Mutating an antibody Fv against a hemoglobin-like flavoprotein

The target came from a Methylacidiphilum hemoglobin-like flavoprotein fused to a Roadblock/LC7 domain: MTQERIKLIQKSWLYVMDKADEAGRLFYKRLFEVEPNVRSLFKENIEKQGKKLIDVINWIVLNLQDIDTVFGGAKELARRHVRYGVQVEHYPLVGHTLIWTLGNIIGKEWTKELEQAWTEAYEALSQVMIEEHKKGQ

The starting antibody Fv was: VH: EVQLQQSGAELVRAGSSVKMSCKASGYTFTDNSMNWVKQRPGQGLEWIGYIGPGDGITKYNEKFKGKTTLTVDKSSSTAYMQLRSLTSEDSAVYFCARIPLFDFEDDEIYWGQGTTLTVSS VL: DIQMTQTTSSLSASLGDRVTISCRASQDISKFLNWYQQKPDGTVSLLIYYTSNLASGVPSRFSGSGSGTDYSLTISNLEQEDIATYFCQQALSTPLTFGGGTKLEIK

A model of the two together, with the target as the first chain:
Amino acid sequence: MTQERIKLIQKSWLYVMDKADEAGRLFYKRLFEVEPNVRSLFKENIEKQGKKLIDVINWIVLNLQDIDTVFGGAKELARRHVRYGVQVEHYPLVGHTLIWTLGNIIGKEWTKELEQAWTEAYEALSQVMIEEHKKGQ
Amino acid sequence: EVQLQQSGAELVRAGSSVKMSCKASGYTFTDNSMNWVKQRPGQGLEWIGYIGPGDGITKYNEKFKGKTTLTVDKSSSTAYMQLRSLTSEDSAVYFCARIPLFDFEDDEIYWGQGTTLTVSS
Amino acid sequence: DIQMTQTTSSLSASLGDRVTISCRASQDISKFLNWYQQKPDGTVSLLIYYTSNLASGVPSRFSGSGSGTDYSLTISNLEQEDIATYFCQQALSTPLTFGGGTKLEIK
């Protein structure tokens, strides 16, 4: 991750935070449309789940300059996900849904460069989580 | 009901080492970081560091590097903190605390009861 | 490192009062802030997480608010059991840091 891509992500994220409630709802609505079977993995109502998602992403975005800490947190989350029944194939699903959601929320300011930056960040994060998932079987 | 049960009070001489424990129950020990916090009498709280019990990875406050070693025993769900080269500045109550790194919208933060360390000259 | 400041170290109030405890961060912490209660016996417990969420089992007379660098804890209708020291803690980045604490006493 280049510092330029980190700053692009952080700047674009400000648009999402202005519409945080909408972004969280849109993410889970889309996720359950694409893959209804994952609904059983979520204990909270959608509004609460959306808020939790946005707050986790916000923390990650704010800490991108300290990537080792972000990866440490991601490993913790991955270990818990295994116990909740999350599968390796769920990580690409979440990534595609997230990128789609960001594009819809950000709108006109969403560019191919920004899509590539967010995709790179998510793939790096999910790879760490997938590796941890495979160890914790 | 999550519990963090810490070892008993310690009275030790300056220059020696001490190792205190924090036994966790009521949750999956490997799911969350175990943090350690120092409180001197009449003073605030200082974060010492954390250890990820699943991977053993530690992060220390720079102030405590060289002073402390954090370890875990997964089979007993117990975290340990060793303090070396003790001085009177190390006299304090030490807490273990379960504070998740990643899920800040969760009220799953729990503290142990504290271990009092007194360092005599 | 992010410094957390609670300028009021000690506060006296009467039963039934509304009290507010302030906490300031040296930089924007984006609501990644927790409040803890430490009872006179030394027991520490979570009161408020992520600025305004009430932890399970905590009475509704406790509330939290704030954004950016400025945060507060409010206790409405003060009760005897609220005698404690209150700490804020930022959860944005390591090292995790705490305010100096505000000791609340009943007149």

Numbering is sequential along each chain, and residues without a heavy-chain or light-chain label are the target's. All structures and outcomes here were computed, not measured.

The site was mostly helical, with a hydrophobic patch around Val56, Trp59, Ile60 and Leu77. Charged residues bordered it, including Asp55, Glu76 and Arg80. The third heavy-chain binding loop covered the patch, the first faced Glu76 and Arg80, and the light chain met the stretch from Asp55 to Asn63.

The first mutant changed heavy-chain threonine 28 to valine. The threonine had rested against Arg83. The mutation was predicted to be tolerated, but offered no advantage and was not kept. Valine, similar in shape, touched the same arginine, suggesting that the hydroxyl contributed little.

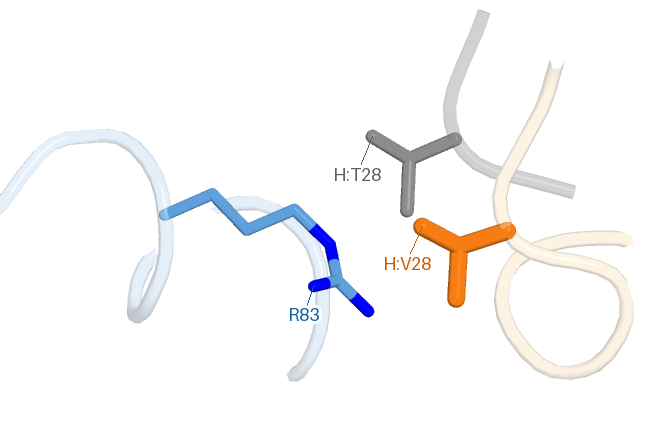
Heavy-chain threonine 28 (gray) to valine (orange) is shown with target Arg83 (blue). Throughout, dashed lines are the polar contacts of just the one model drawn; the text goes by what most predictions agree on, which may be fewer bonds.

Light-chain leucine 92 to tyrosine replaced a third-loop residue that touched Leu62 and hydrogen-bonded through its backbone to Trp59 and Asn63. Predicted affinity decreased sharply, and leucine stayed. Tyrosine retained the Leu62 and Asn63 contacts, while the Trp59 bond passed to light-chain Ala91. The ring may have been too bulky here.

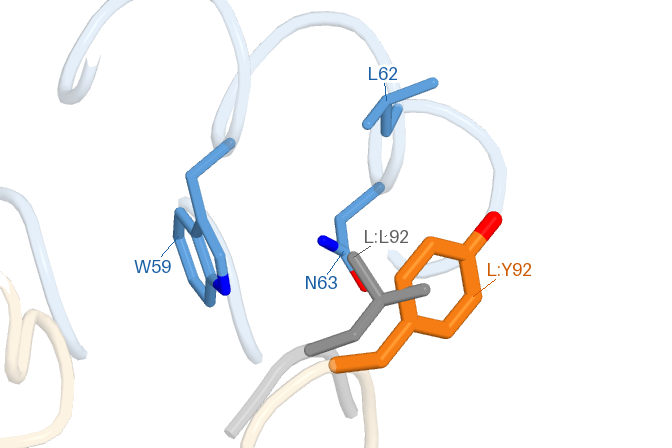
Light-chain leucine 92 to tyrosine is shown with target Trp59, Leu62 and Asn63.

Next came heavy-chain aspartate 31 to glutamate, in the first loop. The aspartate formed a salt bridge with Arg83 and lay against Arg80, hydrogen-bonding to it through the backbone. The modelled interaction was essentially unchanged, and the mutation was dropped. Glutamate preserved those contacts and added packing against Arg83, so either length of acid seemed to fit.

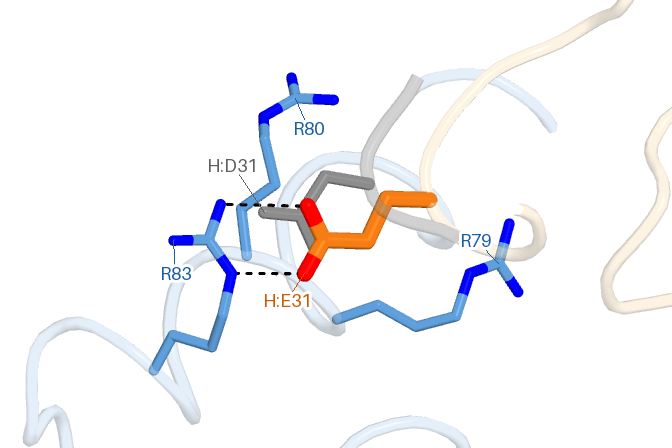
Heavy-chain aspartate 31 to glutamate appears beside target Arg79, Arg80 and Arg83.

Heavy-chain phenylalanine 104 to valine removed a third-loop ring that leaned on Trp59. This was computed to be neutral and was not adopted. Valine touched Asp55 instead, and heavy-chain Leu101 reached Trp59, while other loop contacts with Ile60 and Lys52 disappeared. Repacking may have compensated for the missing ring.

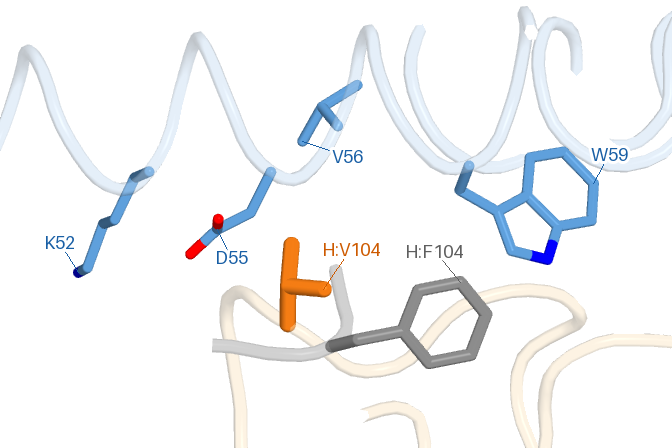
Heavy-chain phenylalanine 104 to valine is shown with target Lys52, Asp55, Val56 and Trp59.

Light-chain leucine 92 to phenylalanine revisited the residue beside Trp59, Leu62 and Asn63. The modelled interaction got weaker, so the starting Fv remained the best design so far. The contacts matched those of the tyrosine mutant, which suggested a problem with the ring itself, even without a hydroxyl.

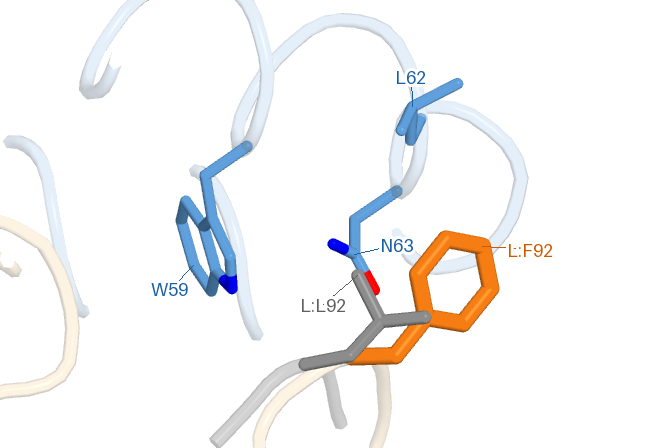
Light-chain leucine 92 to phenylalanine appears with target Trp59, Leu62 and Asn63.

Heavy-chain phenylalanine 102 to tyrosine added a hydroxyl to a third-loop ring nestled among Val56, Trp59, Ile60, Gly73, Ala74 and Leu77. Predicted affinity stayed about level, and tyrosine was not retained. It occupied the same pocket but no longer touched Ile60 or Ala74. The remaining packing apparently sufficed.

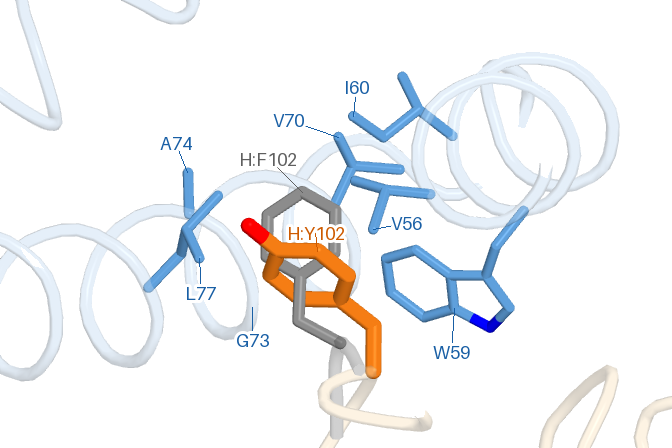
Heavy-chain phenylalanine 102 to tyrosine is shown among target residues including Val56, Trp59, Ile60 and Leu77.

Heavy-chain asparagine 32 to aspartate put a charge on a first-loop residue that only grazed Glu76 and Arg80. Predicted affinity increased, and this became the best design so far. The aspartate sat near Glu76, normally a repulsive pairing, while heavy-chain Glu105 left Lys52 and formed a salt bridge with Arg80. The aspartate's own contacts did not explain the gain, though the new bridge may have contributed.

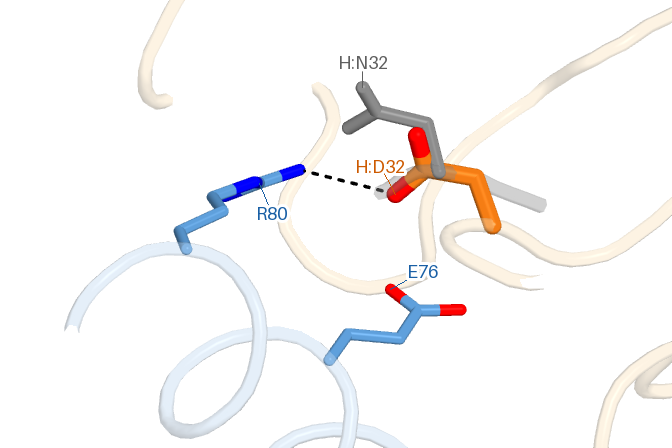
Heavy-chain asparagine 32 to aspartate appears beside target Glu76 and Arg80.

Heavy-chain aspartate 32 to phenylalanine then replaced that acid near Glu76. The change was computed to be unfavorable, and aspartate stayed. The ring lay against Arg80, heavy-chain Asp31 lost a backbone hydrogen bond to Arg79, and heavy-chain Asp106 paired with Lys52 but also approached the like-charged Glu44. Negative charge near Arg80 may have been worth more than added packing.

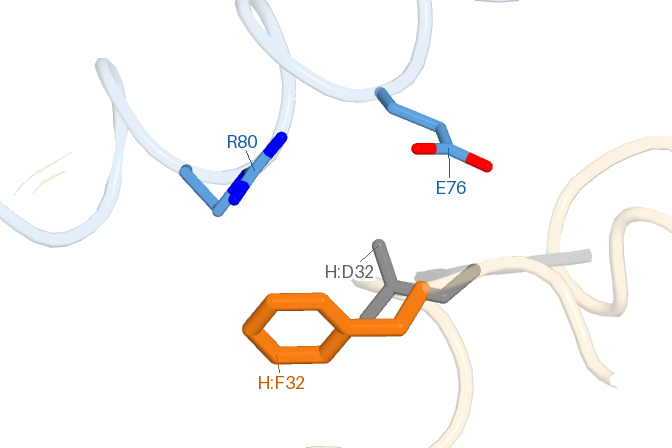
Heavy-chain aspartate 32 to phenylalanine is shown with target Glu76 and Arg80.

Heavy-chain leucine 101 to valine shortened a third-loop residue that covered Gly72, Gly73 and Glu76, with a backbone hydrogen bond to the glutamate. It was predicted to be tolerated, without benefit, and was set aside. Valine kept that bond and traded Gly72 for Trp59, perhaps an even exchange.

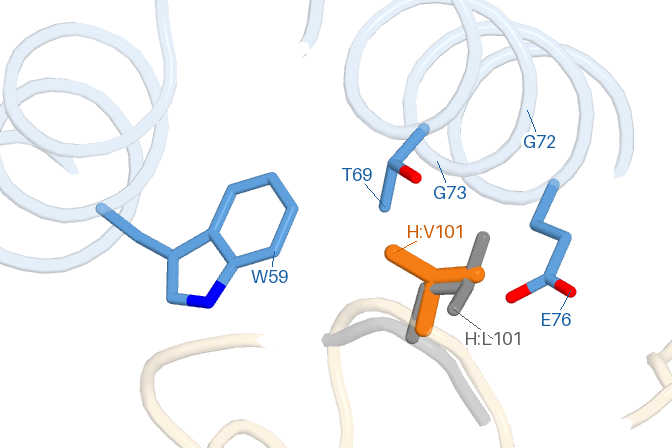
Heavy-chain leucine 101 to valine appears with target Trp59, Thr69, Gly72, Gly73 and Glu76.

Light-chain leucine 92 to phenylalanine recurred, now alongside heavy-chain Asp32. The leucine still contacted Trp59, Leu62 and Asn63. The mutation was predicted to be severely damaging and was discarded. Phenylalanine kept those contacts, and neighboring residues gained hydrogen bonds to Trp59 and Asp66, but heavy-chain Glu105 lost its bridge to Arg80. Local contacts did not explain the decline; the ring may have shifted how the Fv sat.

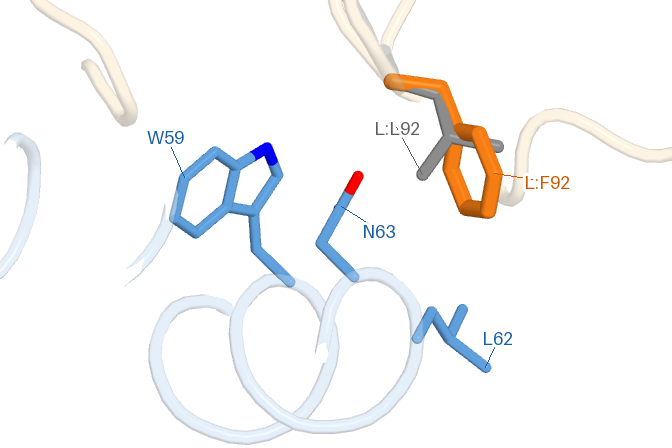
Light-chain leucine 92 to phenylalanine is shown beside target Trp59, Leu62 and Asn63.

Heavy-chain phenylalanine 102 to methionine exchanged the ring then touching Val56, Trp59, Ile60, Gly73 and Leu77 for an unbranched side chain. The modelled interaction got stronger, and methionine was carried forward. It touched the same residues, so contacts alone gave no explanation. Its flexibility plausibly allowed a closer fit to the pocket.

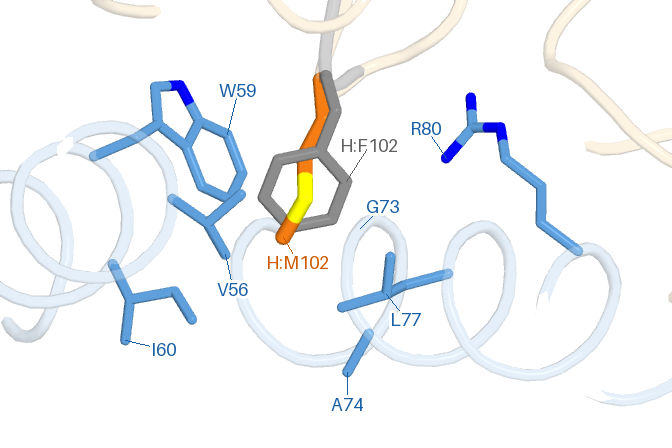
Heavy-chain phenylalanine 102 to methionine appears among target residues including Val56, Trp59, Ile60 and Leu77.

Heavy-chain serine 33 to aspartate altered a first-loop residue that hydrogen-bonded to Glu76 through both backbone and side chain. Predicted affinity decreased steeply, and serine was retained. The mutant could not be placed reliably on the target, leaving its contacts unknown. A likely cause was swapping a hydrogen-bond donor for a negative charge directly facing Glu76.

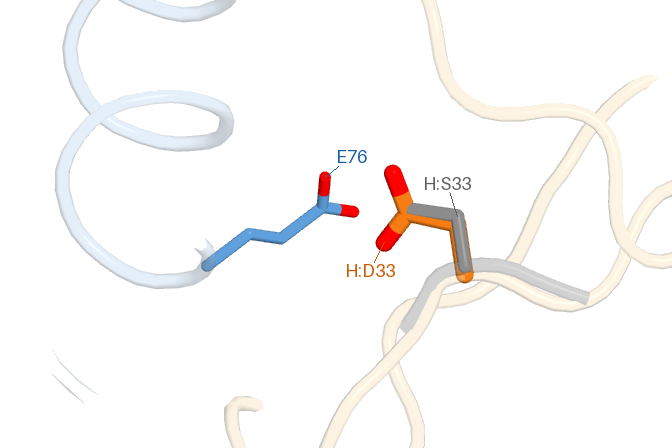
Heavy-chain serine 33 to aspartate is overlaid on the earlier design's pose, beside target Glu76.

Heavy-chain glutamate 105 to leucine changed a third-loop residue that by then rested on Val56. This was computed to be favorable and joined the best design so far. Leucine touched both Val56 and Lys52, and light-chain Ser30 gained a hydrogen bond to Asn58. A nonpolar side chain probably better suited the valine and the hydrocarbon stem of the lysine.

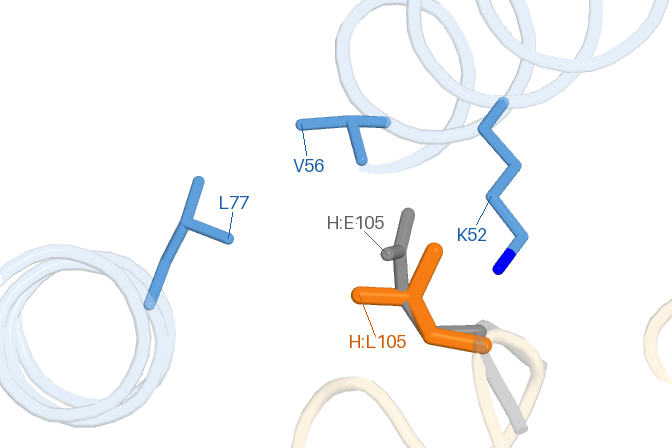
Heavy-chain glutamate 105 to leucine is shown with target Lys52, Val56 and Leu77.

Light-chain threonine 94 to serine removed a methyl group from a third-loop residue in glancing contact with Asp66 and Thr69. Predicted affinity hardly moved, and threonine stayed. Serine made no consistent contact with the target, as might be expected at a peripheral position.

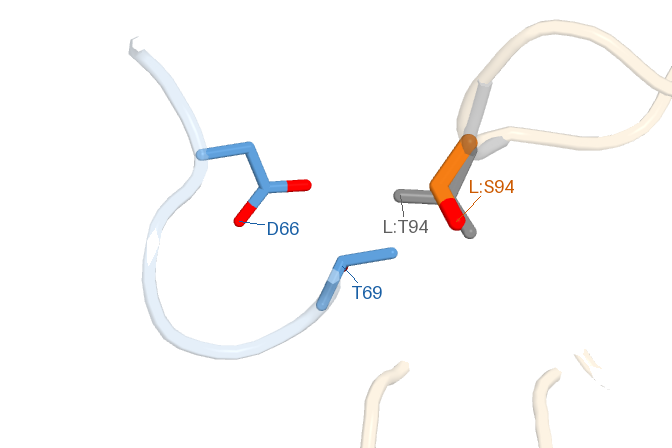
Light-chain threonine 94 to serine appears with target Asp66 and Thr69.

The best design overall combined heavy-chain Asp32, Met102 and Leu105. Its interface was modelled with confidence, and its predicted affinity was far above that of the starting Fv.

Its sequence was: VH: EVQLQQSGAELVRAGSSVKMSCKASGYTFTDDSMNWVKQRPGQGLEWIGYIGPGDGITKYNEKFKGKTTLTVDKSSSTAYMQLRSLTSEDSAVYFCARIPLMDFLDDEIYWGQGTTLTVSS VL: DIQMTQTTSSLSASLGDRVTISCRASQDISKFLNWYQQKPDGTVSLLIYYTSNLASGVPSRFSGSGSGTDYSLTISNLEQEDIATYFCQQALSTPLTFGGGTKLEIK

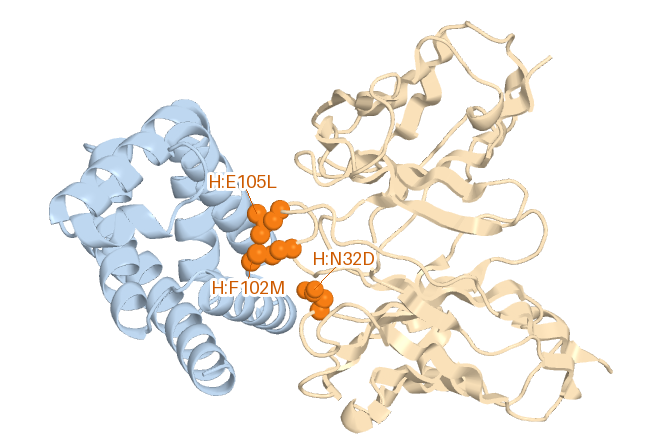
The final complex is shown with the target pale blue, the Fv pale orange and the mutated side chains as orange spheres.

Against this target, the predictions favored a hydrophobic third heavy-chain loop: flexible methionine at position 102 in the pocket beside Trp59, and leucine at 105 against Lys52 and Val56. Heavy-chain Leu101 and Phe104 completed the packing, though each tolerated valine.

Around that core, they favored acids facing the target's basic residues. In the final model, heavy-chain Asp32 and Asp106 paired with Arg80, and heavy-chain Asp55 with Lys75. The target's acids were met by hydrogen-bond donors or positive charge: heavy-chain Ser33 at Glu76, heavy-chain Lys59 at Asp66, and light-chain Tyr50 at target Asp55. Light-chain position 92 did best with leucine against Leu62. The predictions argued against tyrosine or phenylalanine there, against phenylalanine in place of heavy-chain Asp32, and against aspartate at heavy-chain position 33.